Biochemist: The target is a HicB family antitoxin from a Cytophagales type II toxin-antitoxin system, and the binder is a nanobody, numbered sequentially along its chain.

Target: MKQATYRVLLRKEPEGVYTAIVPSIPGCVTWGETIEEAIAMAREAAEGCLEVYAEKGIPIDDDSETFEYSINLPVAPLTDQAA

Starting design: QVQLQESGGGLVQPGGSLRLSCSASGSTSDIVVVGWYRQALGKQRELVANIFPRGSTNYIDSVKGRFTISRDNAKNMVYLQMNSLKPEDTAVYFCNAQSLEDEDEPELAEYWGQGTQVTVSS

Structure prediction before any mutation:
């Protein structure tokens, strides 16, 4: 049995819930009230999506060769200045 | 290519129920994720519920416990059972499908229905 690695990107929404996205698995976008729930939902959705892609013979690369980098950019205009 | 058509919208009193239906036609075997979205007047379209290939479902918090998404693959139908409706549920509801476009590409295309109006009037 081979294991594959997929990133889960999480975003805290204004309502206090979390959106989870698995960028390397198309269609895998879920929500949870906690980070742990959002990850659990993402895992379940990802497994189902991957089974469809495998059944259809569509290759999905995992994230073993994915690198993340963050950049800071100025954004104008800003309507709310730092206090 | 996928075509979606919603039905089942209407006017209902608070606390009432509606069942929305979405009929899919075309290349329905290529559909991976199906969901319901809604757009209230003056607001952005928001996800309500998704159903994934193995049948797992995900809901936004404001409808959890009141709405149930389901699908019937044999009939190419997706449903949204909406119970205990509130005025804040008033919106146009859209069926959405994310579908494979090419057999060799993992990229999904989104298809939308025309929308069906749900009005919960106090």

How does it sit?

Structural biologist: Every structure and binding outcome here is computed, not measured. The binder's CDR2 lies across the target's T30–W31 strand and the helix bearing E44 and E51, while framework L47 and I60 rest against target W31. From CDR1, D30 pairs with target K56, and CDR3 reaches target P26, Y53, I58 and I60. Edits apply to the template, our best design so far.

Biochemist: In the first trial, is there any binding penalty from V32I with S56A?

Structural biologist: None; the prediction is a bonus. In CDR1, V32 only grazes target C49, V52 and Y53, whereas the longer isoleucine settles against Y53. In CDR2, A56 keeps serine's contact with target E44. Better hydrophobic filling may explain the gain, though neither edit is isolated. Both enter the template.

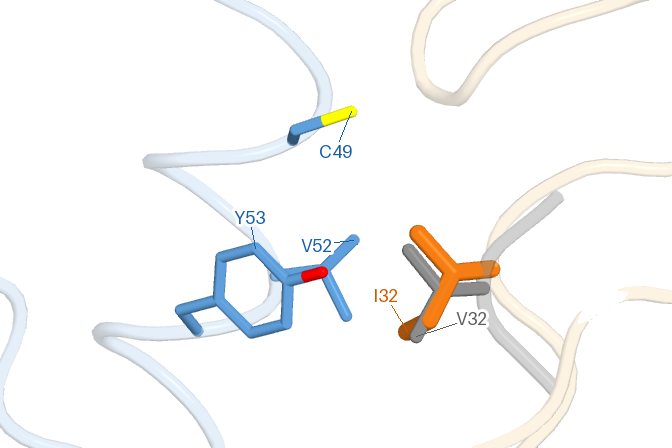
V32I beside target C49, V52 and Y53, with the old side chain gray, the new one orange and target residues blue. Each close-up shows one of several predicted models, with close polar atoms joined by dashes; some don't hold up in repeat predictions, and the text doesn't count them.

Biochemist: So if I introduce N58S, E101K and D104S, does binding go down?

Structural biologist: Yes, predicted binding drops. In CDR2, S58 retains asparagine's hydrogen bond to the target's W31 backbone but loses M41, perhaps because it is shorter. In CDR3, position 101 makes no lasting contact either way, and S104 merely brushes target P59.

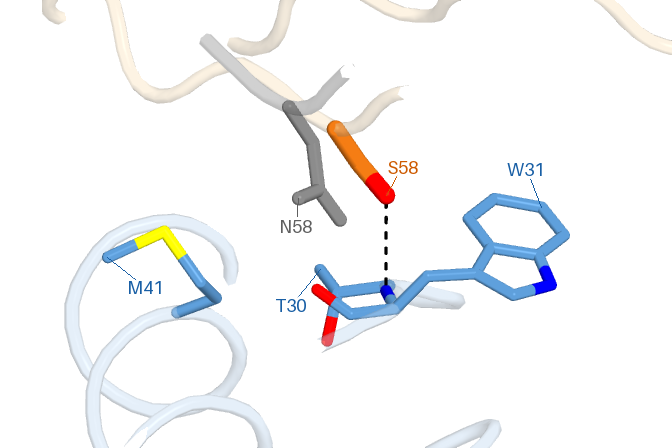
N58S beside target T30, W31 and M41.

Biochemist: Should I prioritize P53G with E103D when choosing binders to make?

Structural biologist: No, predicted binding falls sharply, and no reliable pose emerges. The binder's P53 nestles against target G48, C49 and V52, while E103 only skims I58. Glycine removes that ring and may leave CDR2 too flexible.

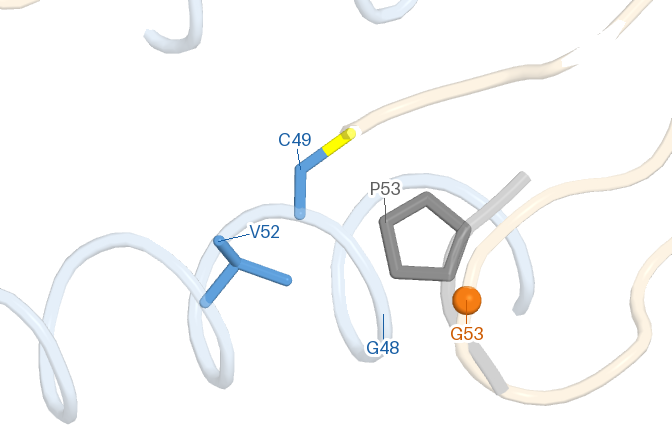
P53G beside target G48, C49 and V52.

Biochemist: With N58S and Q98R, is binding tightened or loosened?

Structural biologist: Greatly loosened, by the look of the prediction. The template's N58 holds the target's W31 strand, and Q98 in CDR3 grazes G27. The variant cannot be placed confidently, so contacts offer no explanation.

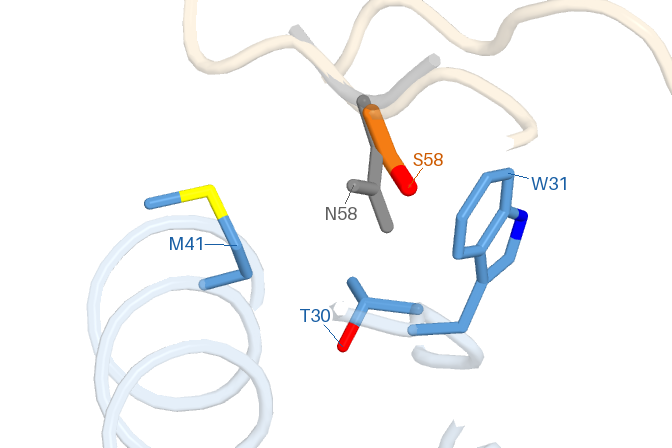
N58S with target T30, W31 and M41.

Biochemist: Do N58S, Y59H and D104S disrupt association with the target?

Structural biologist: Yes, modelled association is badly disrupted, with no dependable pose. The binder's N58 and Y59 both hydrogen-bond to target W31, Y59 through its backbone, while D104 has no stable partner. Altering both neighbours might unsettle that attachment.

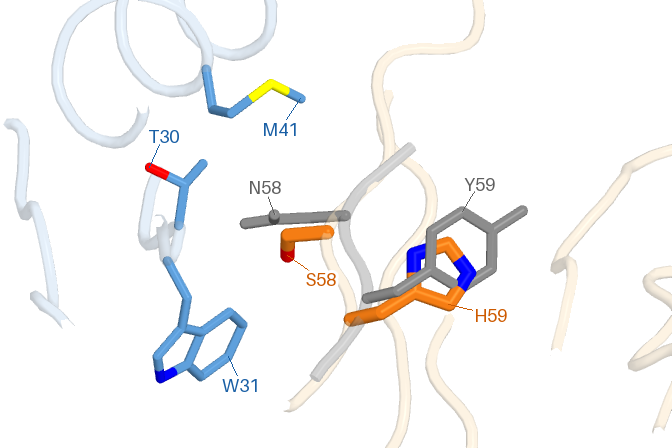
N58S and Y59H near target T30, W31 and M41.

Biochemist: Any penalty from combining F52G, N58S and E103D?

Structural biologist: None; predicted binding improves, and the pose shifts. The binder's F52 lay against target T30 and A45, whereas G52 just brushes M41 and E44. S58 now sits against target G32 and hydrogen-bonds to E37 and the E33 backbone. D103 forms a salt bridge with target K56, and I32 trades Y53 for A45 and G48.

Removing the bulky ring may permit a seating that suits serine, though no edit is isolated. All three enter the template.

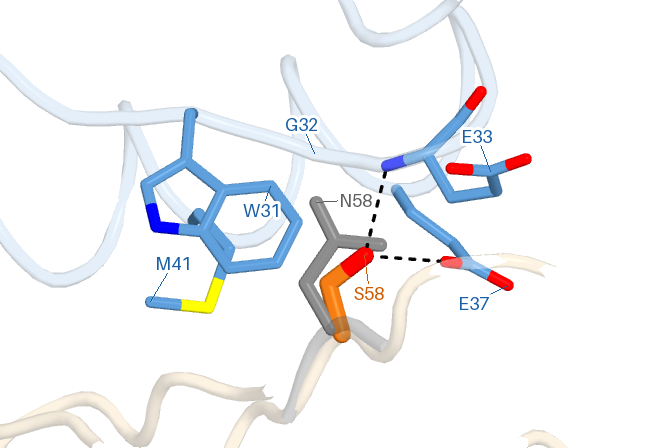
N58S near target W31, G32, E33, E37 and M41, with the old binder laid onto the new pose.

Biochemist: If I add D30G and Q98R, does binding go down?

Structural biologist: No, the prediction has it going up. The binder's D30 paired with target K56 but also sat near the negatively charged E55; glycine gives up both. Q98 hardly reached target V29, whereas the longer R98 lies against it and hydrogen-bonds to the G27 and V29 backbone. The binder's D102 replaces D103 as K56's partner, and P106 gains contacts with target P26 and Y53.

Charge relief and backbone bonding could both help. Since Q98R was in an earlier losing pair, context probably matters. Both edits join the template.

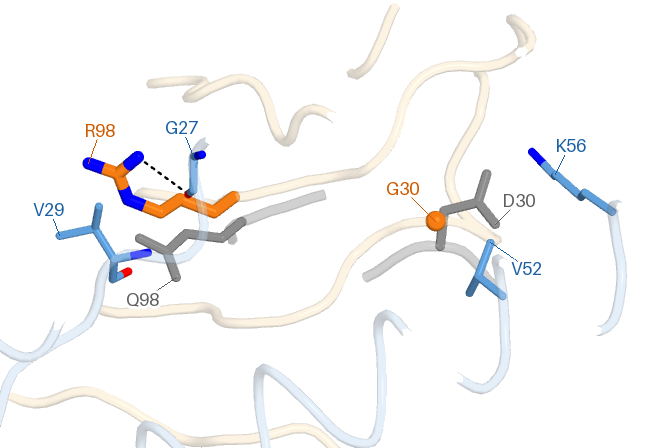
Q98R and D30G with target G27, V29, V52 and K56.

Biochemist: Should I prioritize P53S with S58N?

Structural biologist: No, expected binding falls steeply, and the pose becomes uncertain. The binder's P53 now leans on target E44, and S58 bonds to E33 and E37. Serine may relax the loop, while asparagine may be too large for the shifted site.

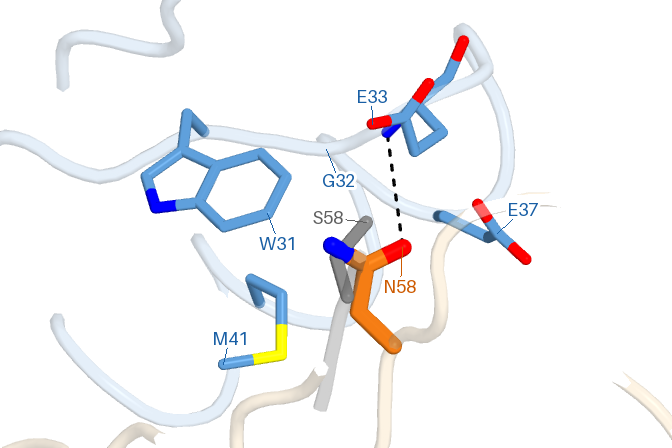
S58N near target W31, G32, E33, E37 and M41.

Biochemist: Do G55D and D102E tighten or loosen binding?

Structural biologist: They loosen it greatly in the prediction, leaving no trustworthy pose. The backbone of the binder's G55 bonds to target E44, so aspartate would bring like charges together. Glutamate at 102 keeps the charge that pairs with target K56, but its extra length may fit poorly.

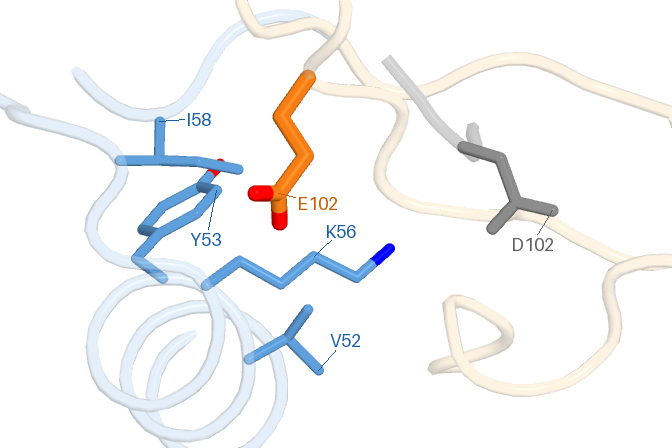
D102E near target V52, Y53, K56 and I58, with the variant laid onto the earlier design's pose.

Biochemist: Does S58N with E105V disrupt association?

Structural biologist: Yes, severely, and the model finds no convincing placement. E105 in CDR3 only skims target I58, so I suspect the loss of serine's fit against target E33 and E37, though the pair cannot prove it.

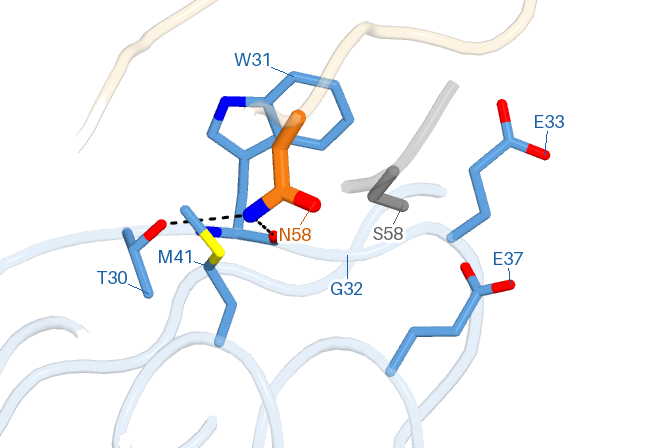
S58N among target T30, W31, G32, E33, E37 and M41.

Biochemist: Any penalty from G30S, P53R and T57A?

Structural biologist: Yes, a large predicted penalty. R53 looks attractive, bonding to target E44 through the backbone and forming a salt bridge with E51, while S30 and A57 make only glancing contacts. But the binder's V33 leaves target A45, L47 leaves V17, and R98 loses its bond to V29. Proline's rigidity may be worth more than an added charge pair.

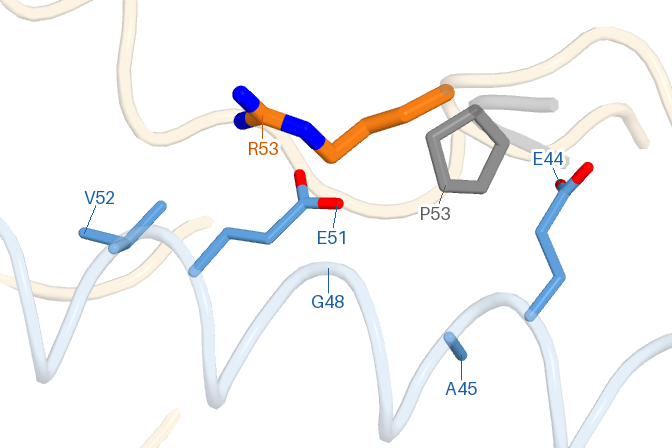
P53R beside target E44, A45, G48, E51 and V52.

Biochemist: So if I introduce G55I, S58N and R98K, does binding go down?

Structural biologist: Yes, predicted binding plunges, with no credible pose. Each edit alters a hydrogen-bonding residue: G55 at target E44, S58 at E33 and E37, and R98 at G27 and V29. Isoleucine could strain the turn, and lysine lacks arginine's spread of donors, but blame cannot be assigned.

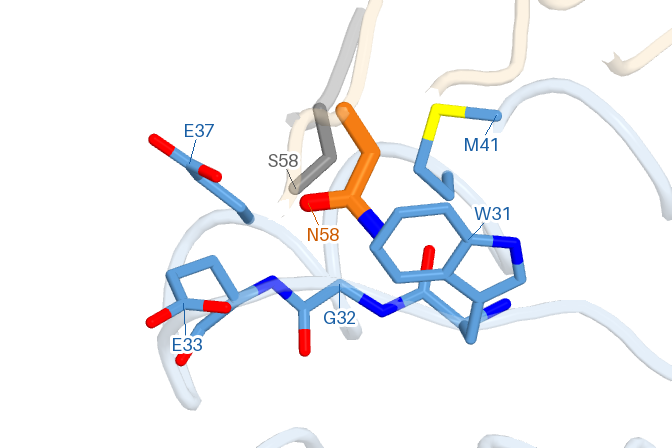
S58N near target W31, G32, E33, E37 and M41, with the variant laid onto the earlier design's pose.

Biochemist: Should I prioritize V33L with D103M?

Structural biologist: No, computed binding falls heavily. L33 adds target T30 to valine's A45 contact, and M103 reaches target K56 and I58, where aspartate had no lasting partner. However, the binder loses R98's bond to G27, D102's salt bridge and P106's contact with I58. The new contacts seem to displace more useful ones.

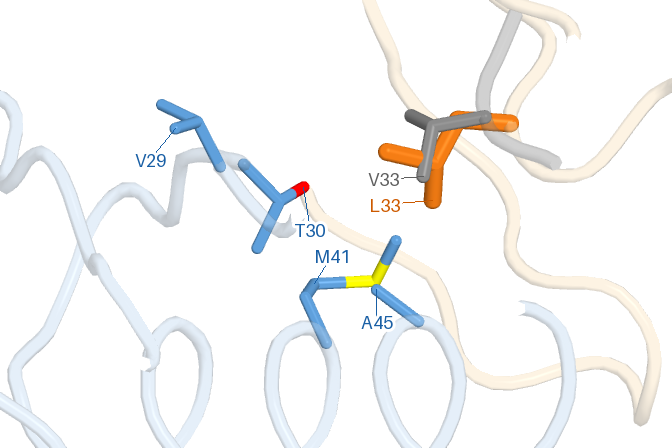
V33L beside target V29, T30, M41 and A45.

Biochemist: With R54Y, S58G and P106A, is binding tightened or loosened?

Structural biologist: Much loosened, going by the model. The binder's R54 forms salt bridges with target E47 and E51; neutral tyrosine hydrogen-bonds to E51 but loses E47. G58 forfeits serine's hydrogen bonds, and A106 keeps target P26 and Y53 but no longer reaches I58 or I60. Any of these losses could contribute.

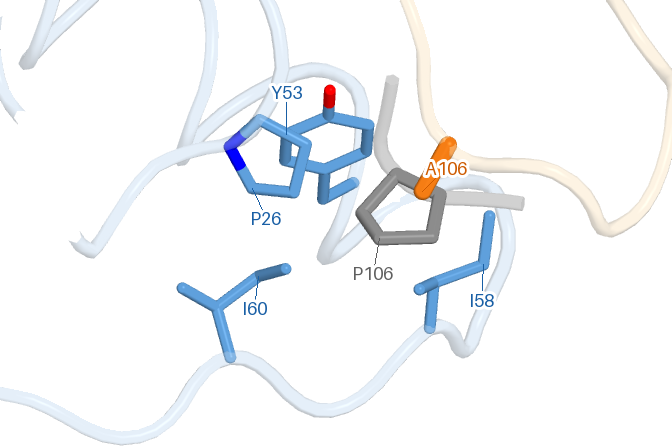
P106A beside target P26, Y53, I58 and I60.

Biochemist: Do S58T and D103S disrupt association?

Structural biologist: Yes, strongly, in the prediction. T58 preserves the bonds to target E33 and E37 and adds contact with W31 and M41, while position 103 has no steady partner before or after. Yet the binder's N50 loses its bond to the W31 backbone, D102 loses K56, and P106 loses I60. Threonine's methyl may crowd the strand, or D103 may help shape CDR3.

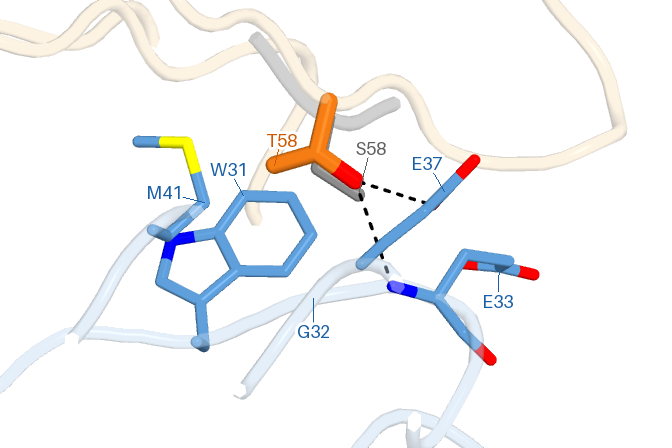
S58T beside target W31, G32, E33, E37 and M41.

Biochemist: Any penalty from R98V with L108S?

Structural biologist: Yes, a penalty is predicted. Valine cannot supply R98's hydrogen bonds to target G27 and V29. In CDR3, L108 lies against target G27, C28 and C49 and bonds backbone to backbone with P26; serine holds only G27. D102's salt bridge also goes, suggesting a more loosely anchored loop.

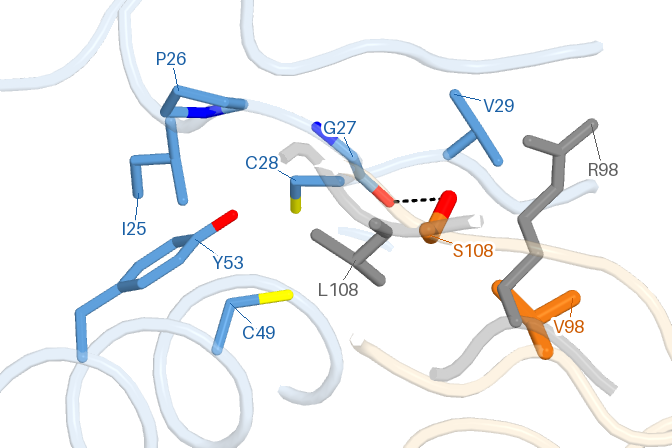
L108S and R98V near target I25, P26, G27, C28, V29, C49 and Y53.

Biochemist: And if I introduce D104N and L108F, does binding go down?

Structural biologist: Yes, modelled binding drops. N104 loses only a faint touch on target I58. F108 keeps G27 but loses C28, C49 and the P26 bond, and the binder's P106 loses I58, I60 and its bond to Y53. The ring probably fits this hollow less well than leucine.

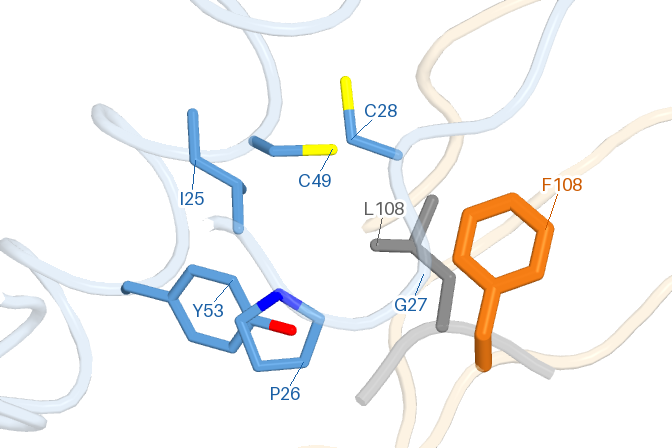
L108F near target I25, P26, G27, C28, C49 and Y53.

Biochemist: Which design is best overall?

Structural biologist: The template from the seventh trial, carrying D30G, V32I, F52G, S56A, N58S, Q98R and E103D. It is predicted to bind far better than the start, with a confidently modelled interface.

Final design: QVQLQESGGGLVQPGGSLRLSCSASGSTSGIIVVGWYRQALGKQRELVANIGPRGATSYIDSVKGRFTISRDNAKNMVYLQMNSLKPEDTAVYFCNARSLEDDDEPELAEYWGQGTQVTVSS

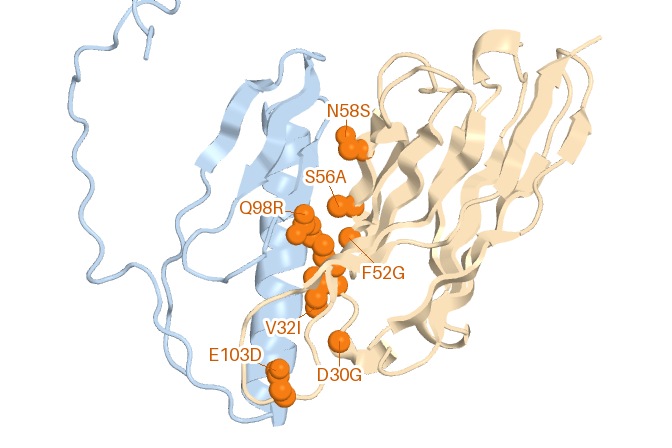
The whole final complex, with the target pale blue, the binder pale orange and side chains that differ from the start as orange spheres.

Biochemist: What does this target want from a binder?

Structural biologist: In CDR2, the predictions favor glycine at 52 and 55, proline at 53 and alanine at 56, letting the backbone bond to target E44. They favor R54 facing the acidic E47 and E51 and, in this pose, a small hydroxyl at 58 for E33 and E37. The binder's L47, N50 and I60 hold target W31, while aliphatic I32 and V33 meet the helix around A45.

In CDR3, they favor arginine at 98 for the target's G27 and V29 backbone, aspartate at 102 for K56, and hydrophobic L100, P106 and L108 around P26, C49, Y53 and I58.

They discourage replacing P53, adding bulk at 55 or, in this pose, 58, swapping L108 for serine or phenylalanine, and gaining contacts at the expense of established hydrogen bonds. Because the edits came in groups, each single-position preference remains an inference.